Designing an antibody against the regulatory protein PhoP

The target is alkaline phosphatase synthesis transcriptional regulatory protein PhoP from Arcticibacter, possibly a single domain of it: MKKKILVIEDDEDIQDILTLLLTEEGYEVVSSRDGKIVEDIKTILPDLVLCDIWVPTVKGSEICKIIKSDETTKHIPFILISTSIKLSNLALECGADDYIQKPFHIKEVTTLLKAYI

The starting antibody Fv, numbered sequentially along each chain, is: VH: DVQLQESGPSLVKPSQTLSLTCSVTGDTTKLLYLSWIRKFPGNRLEYMGYVLLGVIISYNPSLKSRISITRDTSKNQYYLDLNSVTTEDTATYYCANNPFEYWGQGTLVTVSA VL: DIVLTQSPATLSVTPGNSVSLSCRASQSVRKFLHWYQQKSHESPRLLIKYASERLSGIPSRFRGRGRGTRFRLSINSVETEDFGMYFCQQSFDDPRTFGGGTKLEIK

Computed backbone of the complex, before any changes:
């Protein structure tokens, strides 16, 4: 059974690259360009979330806090992605499990994901 | 669509607690943030705080520990409490799905002895 | 707090002419900047979200642009219904903040 990854990223090109990469690595990918998708987290039930900080509607740090506040979803690994120089501090503050600094090398993403799923 | 309606007293005495209710009707699936915003005389707007999905609460630090925003999910109502008011808290108070498109009509609250 | 500075404070215009309103942020808010209109005795009305996204039902004469620290709201061929207050608001960082407003009035 394929592991399911939720990718939340408003940049269409980055979204397409991540979807292609993760699909080729054998993952099922659910994608959104809008943080409103957090309302559907319990229907999606991903095995991991990759989320950019600055997405429309609900910011990535807010999505993280919501997922980690619920006993039924807080176990889901949550990985922040950003160009922000404060990324490690933001990840700690919202309870994210890890982070990926943009720009990233493709292998860095797949290696990191294997540590969590 | 979502409809928002503020209710509460129009006059509050200094040092008392200002308490307002925001009643939400319509398609509540479109309501993510419920925010309280006030407009002072002279057209200055202040973002007081918000509740996100009933989970995350954020308050403007300028209101310190005076502010409380709470929710009754069974009634689709949100509440604003502002303690220890002064005449400087005189304003029109709005509940809103900010930064989105739904605002209540606003309610003027005057703080006067 | 992120300070939003709107200019001019008041803008007098004859209907039919075009105007541009400015909003400057004390630090980058990326595109997380929104524009509201408030007419007398009405609640604020969202015109443009995320710097340039016009809401459904907002006339095409309203256009927003900008990114980072500098933003503008343009109104081409101002109509009599457009007079009132205009506010910018950022949602990049908490506390969310509003600009001081620009009053658009008839010349």

All structures and binding outcomes here are computed predictions, with no affinity measurements behind them.

What happens when heavy Leu31 goes to Ile and light Lys31 to Tyr, each in its chain's CDR1? The leucine has no stable contact, while the lysine forms a salt bridge with target Asp10. Predicted affinity rises, and this becomes the running best. The isoleucine grazes target Glu39, and the tyrosine hydrogen-bonds to Asp10 and the backbone of target Trp54. Those bonds may outweigh the lost salt bridge, though neither replacement is tested alone.

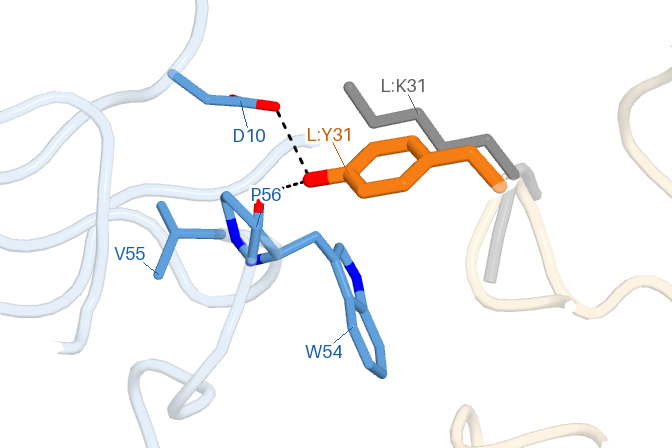
Light Lys31 to Tyr beside target Asp10 and Trp54, with the old side chain gray, the new one orange and the target blue. Only one of the repeated predictions is pictured each time, with dashes for its possible hydrogen bonds; the text goes by what most predictions agree on, which may be fewer bonds.

How about light Ser91 to Ile and Phe92 to Trp, in CDR-L3? Both original residues hydrogen-bond through their backbones to target Lys59, and the phenylalanine rests against target Trp54. The predicted effect is negative. The new tryptophan keeps the Trp54 contact, but both backbone bonds disappear, plausibly because bulkier side chains shift the loop.

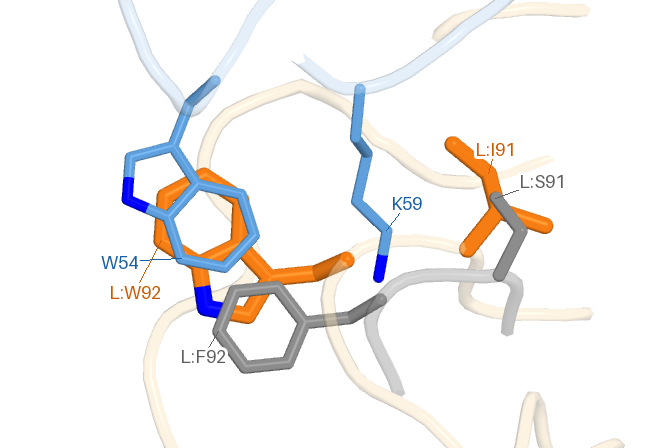
Light Ser91 to Ile and Phe92 to Trp, with target Trp54 and Lys59.

Can residues without steady target contacts matter? Take heavy Lys30 to Ser (CDR-H1), heavy Phe100 to Tyr (CDR-H3) and light Ser52 to Thr (CDR-L2). The set is predicted to be tolerated, without gain, and is not kept. The tyrosine packs and hydrogen-bonds against target Lys36, apparently to little benefit.

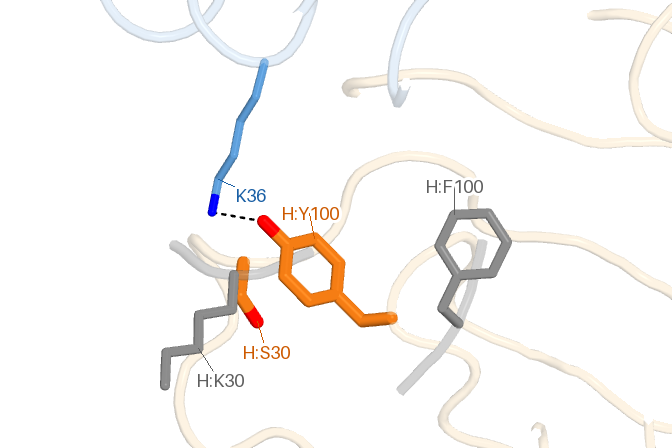
Heavy Phe100 to Tyr and Lys30 to Ser, with target Lys36.

What follows from heavy Leu34 to Trp and Ile56 to Val? The CDR-H1 leucine makes no regular contact; the CDR-H2 isoleucine lies against target Lys65 and Ile66. Predicted affinity hardly moves, so the running best stands. The shorter valine retains only Lys65, but heavy Val55 picks up Ile66, perhaps compensating.

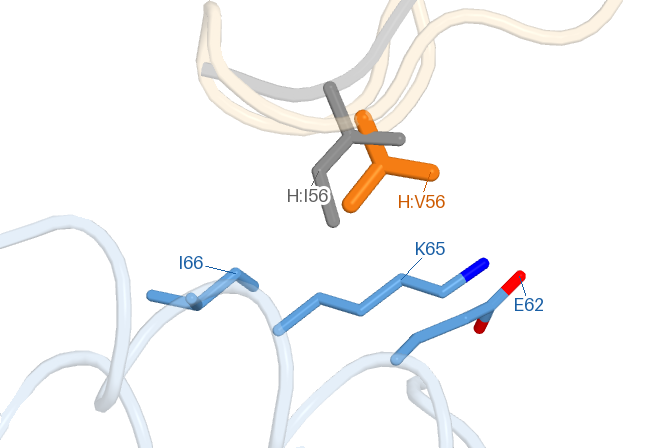
Heavy Ile56 to Val, with target Glu62, Lys65 and Ile66.

Where do heavy Leu52 to Ser and light Arg30 to Lys lead? The leucine, in CDR-H2, leans on target Glu62 and Ile66, and the arginine, in CDR-L1, on target Trp54. Predicted affinity falls sharply, and the complex cannot be modelled reliably. Serine offers little nonpolar surface and lysine lacks arginine's flat stacking group; either could matter.

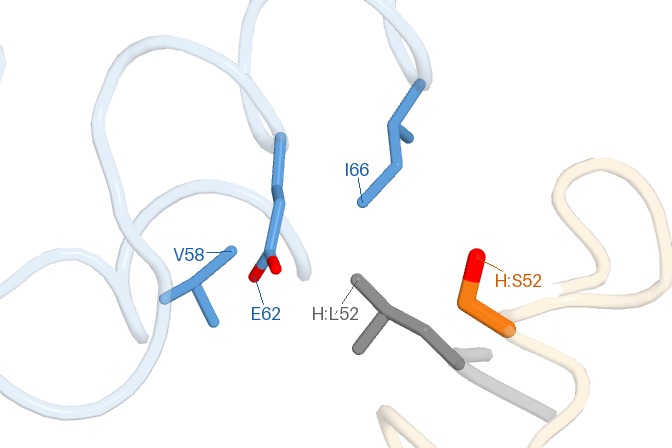
Heavy Leu52 to Ser, with target Val58, Glu62 and Ile66.

Suppose heavy Ile31 goes to Asn, Tyr33 to Leu and Val55 to Tyr? Heavy Ile31 and Val55 brush target Glu39 and Ser69 respectively, while Tyr33, in CDR-H1, packs and hydrogen-bonds against target Glu62. This is expected to reduce affinity greatly. The new tyrosine reaches target Ile66, Ser69 and Asp70, but the other two positions lose contact. The missing Glu62 bond is a likely cost.

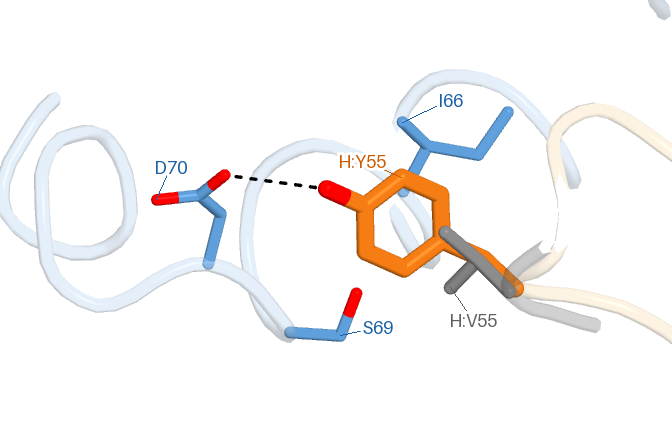
Heavy Val55 to Tyr, with target Ile66, Ser69 and Asp70.

What of heavy Leu32 to Lys with light Arg30 to Trp? The CDR-H1 leucine touches target Val58, and the arginine covers target Trp54. The pair is predicted to be very damaging, leaving no trustworthy binding geometry. A charge beside valine may be unwelcome, or the rigid tryptophan may not fit.

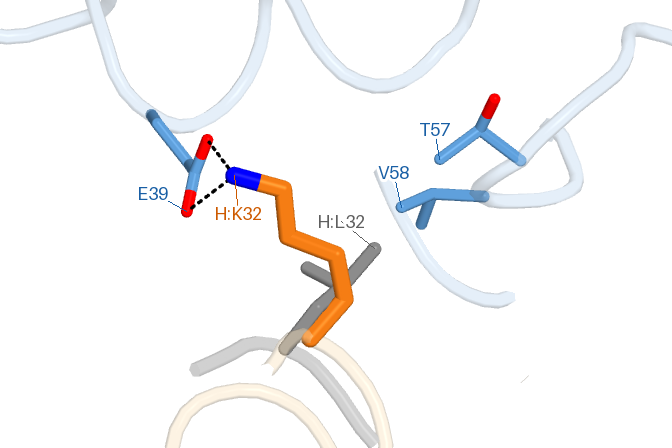
Heavy Leu32 to Lys, with target Glu39, Thr57 and Val58.

What if heavy Phe100 to Tyr and light Ser52 to Thr return, joined by light Ser91 to Asp? Of the three, only light Ser91 engages the target, through its backbone bond to Lys59. The variant is expected to enhance affinity and becomes the running best. Aspartate keeps that bond, and the other two make no lasting contact. Their earlier neutral showing points tentatively to the aspartate, whose charge may complement Lys59, although no salt bridge appears.

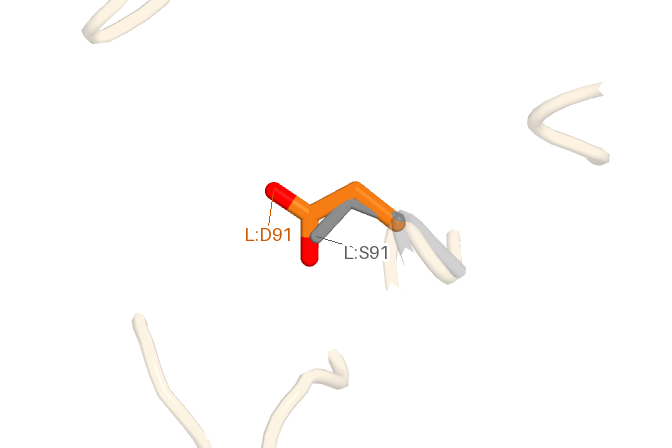
Light Ser91 to Asp, with no target residue close enough to draw.

How does heavy Leu52 to Tyr fare alongside light Tyr31 to Phe? The leucine contacts target Glu62 and Ile66; the tyrosine bonds to target Asp10. Predicted affinity drops steeply, with no dependable placement of the antibody. A ring may crowd the leucine's site, and phenylalanine has no hydroxyl to offer Asp10.

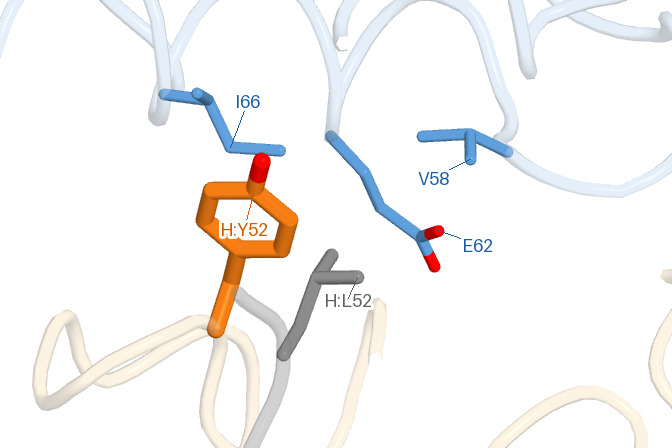
Heavy Leu52 to Tyr, with target Val58, Glu62 and Ile66.

And smaller side chains: heavy Tyr33 to Asp, heavy Leu52 to Val and light Phe32 to Ala? The heavy residues both meet target Glu62, the leucine also Ile66, while the CDR-L1 phenylalanine covers target Trp54 and Val55. The predicted effect is strongly negative. Aspartate and alanine lose contact, and valine scarcely reaches its partners. Lost packing probably contributes, as may an acid near Glu62.

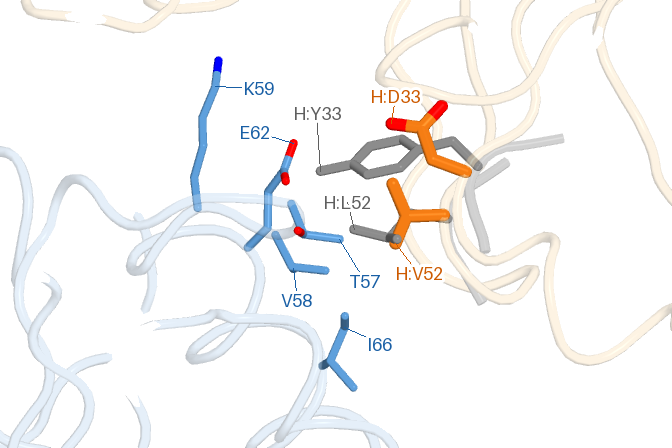
Heavy Leu52 to Val and Tyr33 to Asp, with target Val58, Glu62 and Ile66.

What comes of heavy Leu52 to Tyr with light Arg30 to Phe and Phe32 to Gln? The leucine sits against target Glu62 and Ile66, and both light residues against target Trp54. A large loss of affinity is predicted, and the binding mode becomes uncertain. Disturbing two nonpolar patches together could explain it.

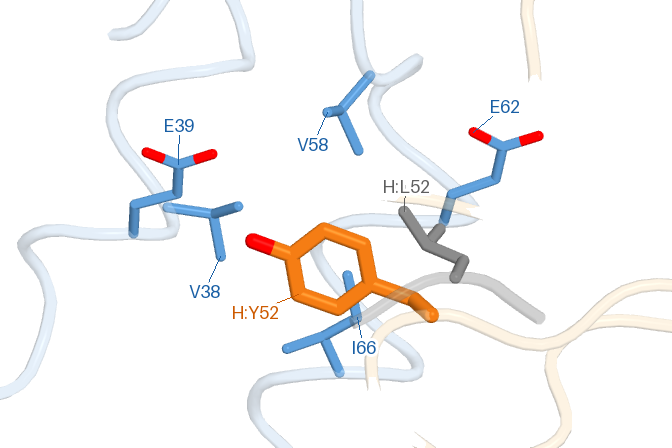
Heavy Leu52 to Tyr, with target Glu39, Val58, Glu62 and Ile66.

Now consider heavy Leu52 to Arg, heavy Leu53 to Ile and light Asp93 to Leu: what changes? Heavy Leu52 meets target Glu62 and Ile66, its neighbour meets target Glu39, and the CDR-L3 aspartate skims target Lys59. The combination is predicted to be highly damaging, and no convincing complex emerges. Arginine could in principle pair with Glu62, but may be too long and polar beside Ile66.

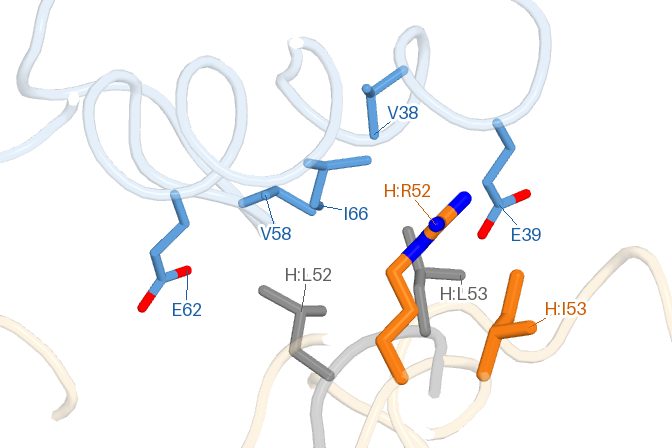
Heavy Leu52 to Arg and Leu53 to Ile, with target Glu39, Glu62 and Ile66.

What about heavy Lys30 to Ser with light Asp94 to Gln? The lysine has no steady partner, and the CDR-L3 aspartate lies near the similarly charged target Glu62. This is predicted to be advantageous and becomes the running best. Neither new residue holds a contact, though light Phe32 gains target Lys59. Relief of repulsion is the likeliest reason, since the serine appeared earlier in a neutral variant.

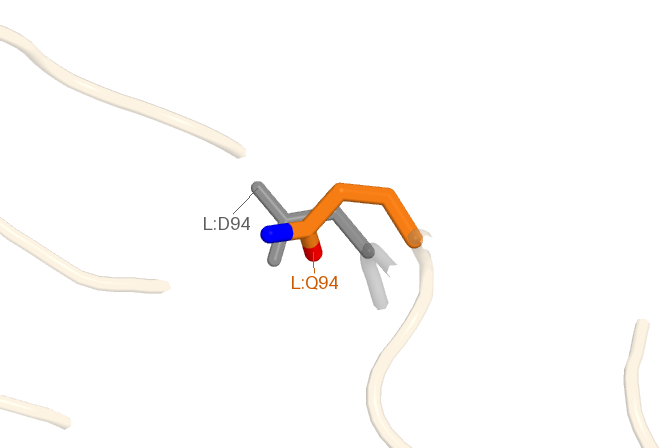
Light Asp94 to Gln, with no target residue close enough to draw.

How do heavy Tyr33 to Phe and Leu53 to Tyr play out? The original tyrosine bonds to target Glu62, and the leucine touches target Glu39 and Ile66. Predicted affinity falls a long way. The new tyrosine adds target Val38, but the phenylalanine leaves Glu62 and only grazes target Thr57, suggesting that the hydroxyl anchors this ring.

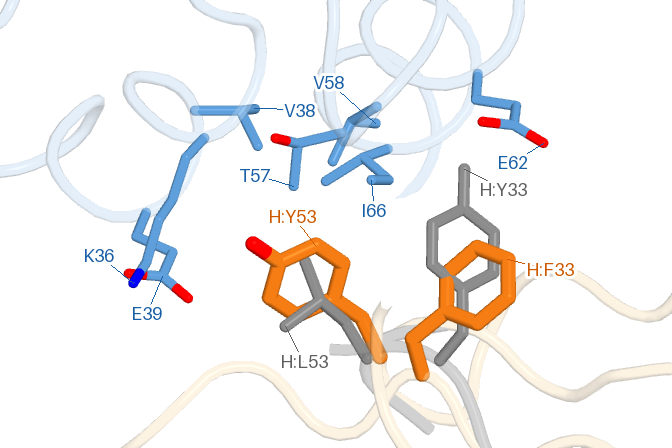
Heavy Leu53 to Tyr and Tyr33 to Phe, with target Val38, Glu39, Thr57 and Glu62.

What results from heavy Leu52 to Phe with light Tyr31 back to Lys? The leucine now nestles among target Val58, Glu62 and Ile66; the tyrosine bonds to target Asp10. The pair is expected to reduce affinity severely, and its contacts cannot be assigned with confidence. Hydrophobicity alone may not suffice at heavy position 52, though the reversal also undoes part of an earlier gain.

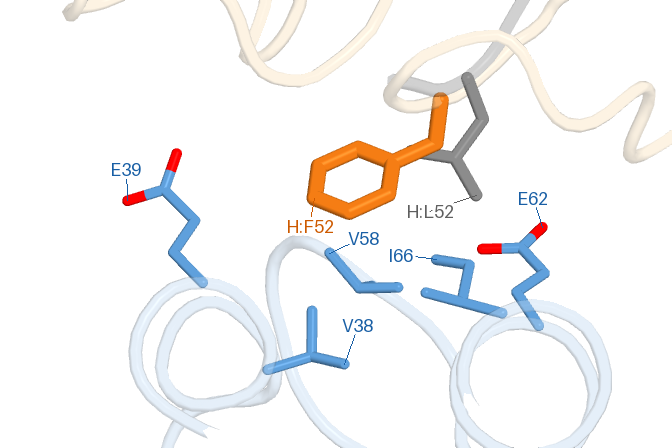
Heavy Leu52 to Phe, with target Val58, Glu62 and Ile66.

What happens with heavy Tyr50 to Leu, light Phe32 to Leu and light Asp91 to Gln? The CDR-H2 tyrosine bonds to target Glu62, the phenylalanine touches target Trp54, Val55 and Lys59, and the aspartate's backbone bonds to Lys59. The predicted effect is severely negative, with no credible docking arrangement. Two rings and a charge vanish together, so the cause cannot be singled out.

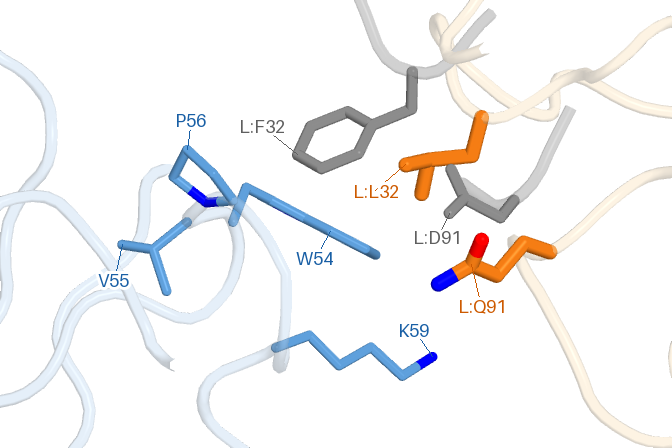
Light Phe32 to Leu and Asp91 to Gln, with target Trp54, Val55 and Lys59.

And heavy Tyr50 to Phe with Leu52 to Pro? Both original residues contact target Glu62, the tyrosine with a hydrogen bond, and the leucine also meets target Val58 and Ile66. Predicted affinity plunges. Phenylalanine still packs against Glu62, proline keeps only Ile66, and heavy Tyr33 switches its bond to target Glu39. Glu62 thus loses both tyrosine bonds, a plausible cause.

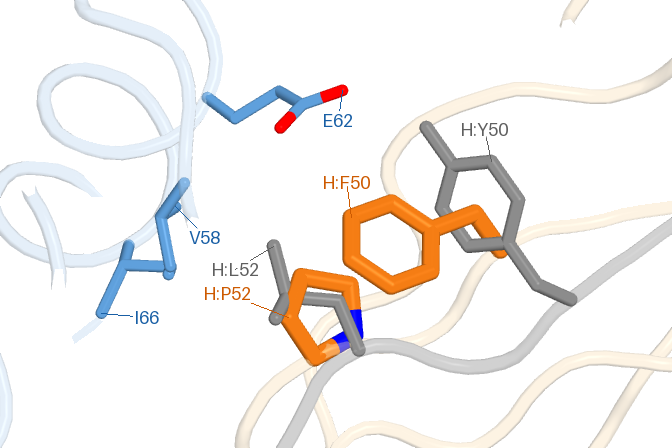
Heavy Leu52 to Pro and Tyr50 to Phe, with target Val58, Glu62 and Ile66.

What do light Tyr31 to Phe and Asp91 back to Ser bring? The tyrosine bonds to target Asp10, and the aspartate's backbone to target Lys59. They are predicted to be strongly damaging. Serine preserves the backbone bond, while phenylalanine contacts target Pro56 instead of Asp10. The lost hydroxyl, the lost charge or both may be responsible.

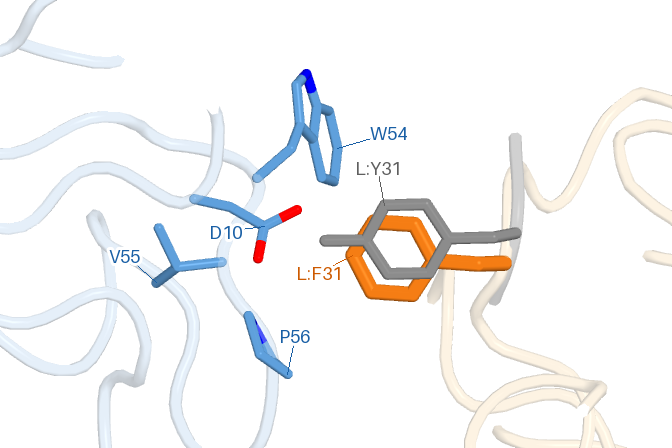
Light Tyr31 to Phe, with target Asp10, Trp54 and Pro56.

The best design overall carries heavy Ser30, Ile31 and Tyr100 with light Tyr31, Thr52, Asp91 and Gln94. Its predicted affinity is far above the start's, and its interface is modelled with moderate confidence: VH: DVQLQESGPSLVKPSQTLSLTCSVTGDTTSILYLSWIRKFPGNRLEYMGYVLLGVIISYNPSLKSRISITRDTSKNQYYLDLNSVTTEDTATYYCANNPYEYWGQGTLVTVSA VL: DIVLTQSPATLSVTPGNSVSLSCRASQSVRYFLHWYQQKSHESPRLLIKYATERLSGIPSRFRGRGRGTRFRLSINSVETEDFGMYFCQQDFDQPRTFGGGTKLEIK

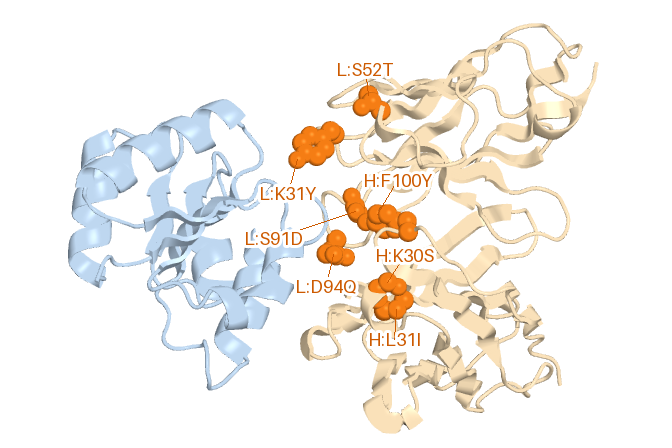
The final complex, target pale blue and antibody pale orange, with side chains that differ from the start as orange spheres.

So what does this target want? The predictions favor tyrosines at heavy 33 and 50, hydrogen-bonding to the helical target Glu62, and leucine at heavy 52, fitted among target Val58, Glu62 and Ile66. Heavy Leu32 and Leu53 add packing against target Glu39. Along the target's loops, they favor light Arg30, Phe32 and Phe92 around Trp54, light Tyr31 bonded to Asp10, and light Asp91 with its backbone bond to Lys59. Light Tyr50, never varied, holds target Pro56 and Thr57.

They disfavor an acid at light 94 near target Glu62, added bulk at light 91 and 92, and removal of the bonding tyrosine hydroxyls. Every variant that replaces heavy Leu52 is predicted to bind far more weakly. Since replacements always come in groups, these preferences remain inferences from the overall pattern.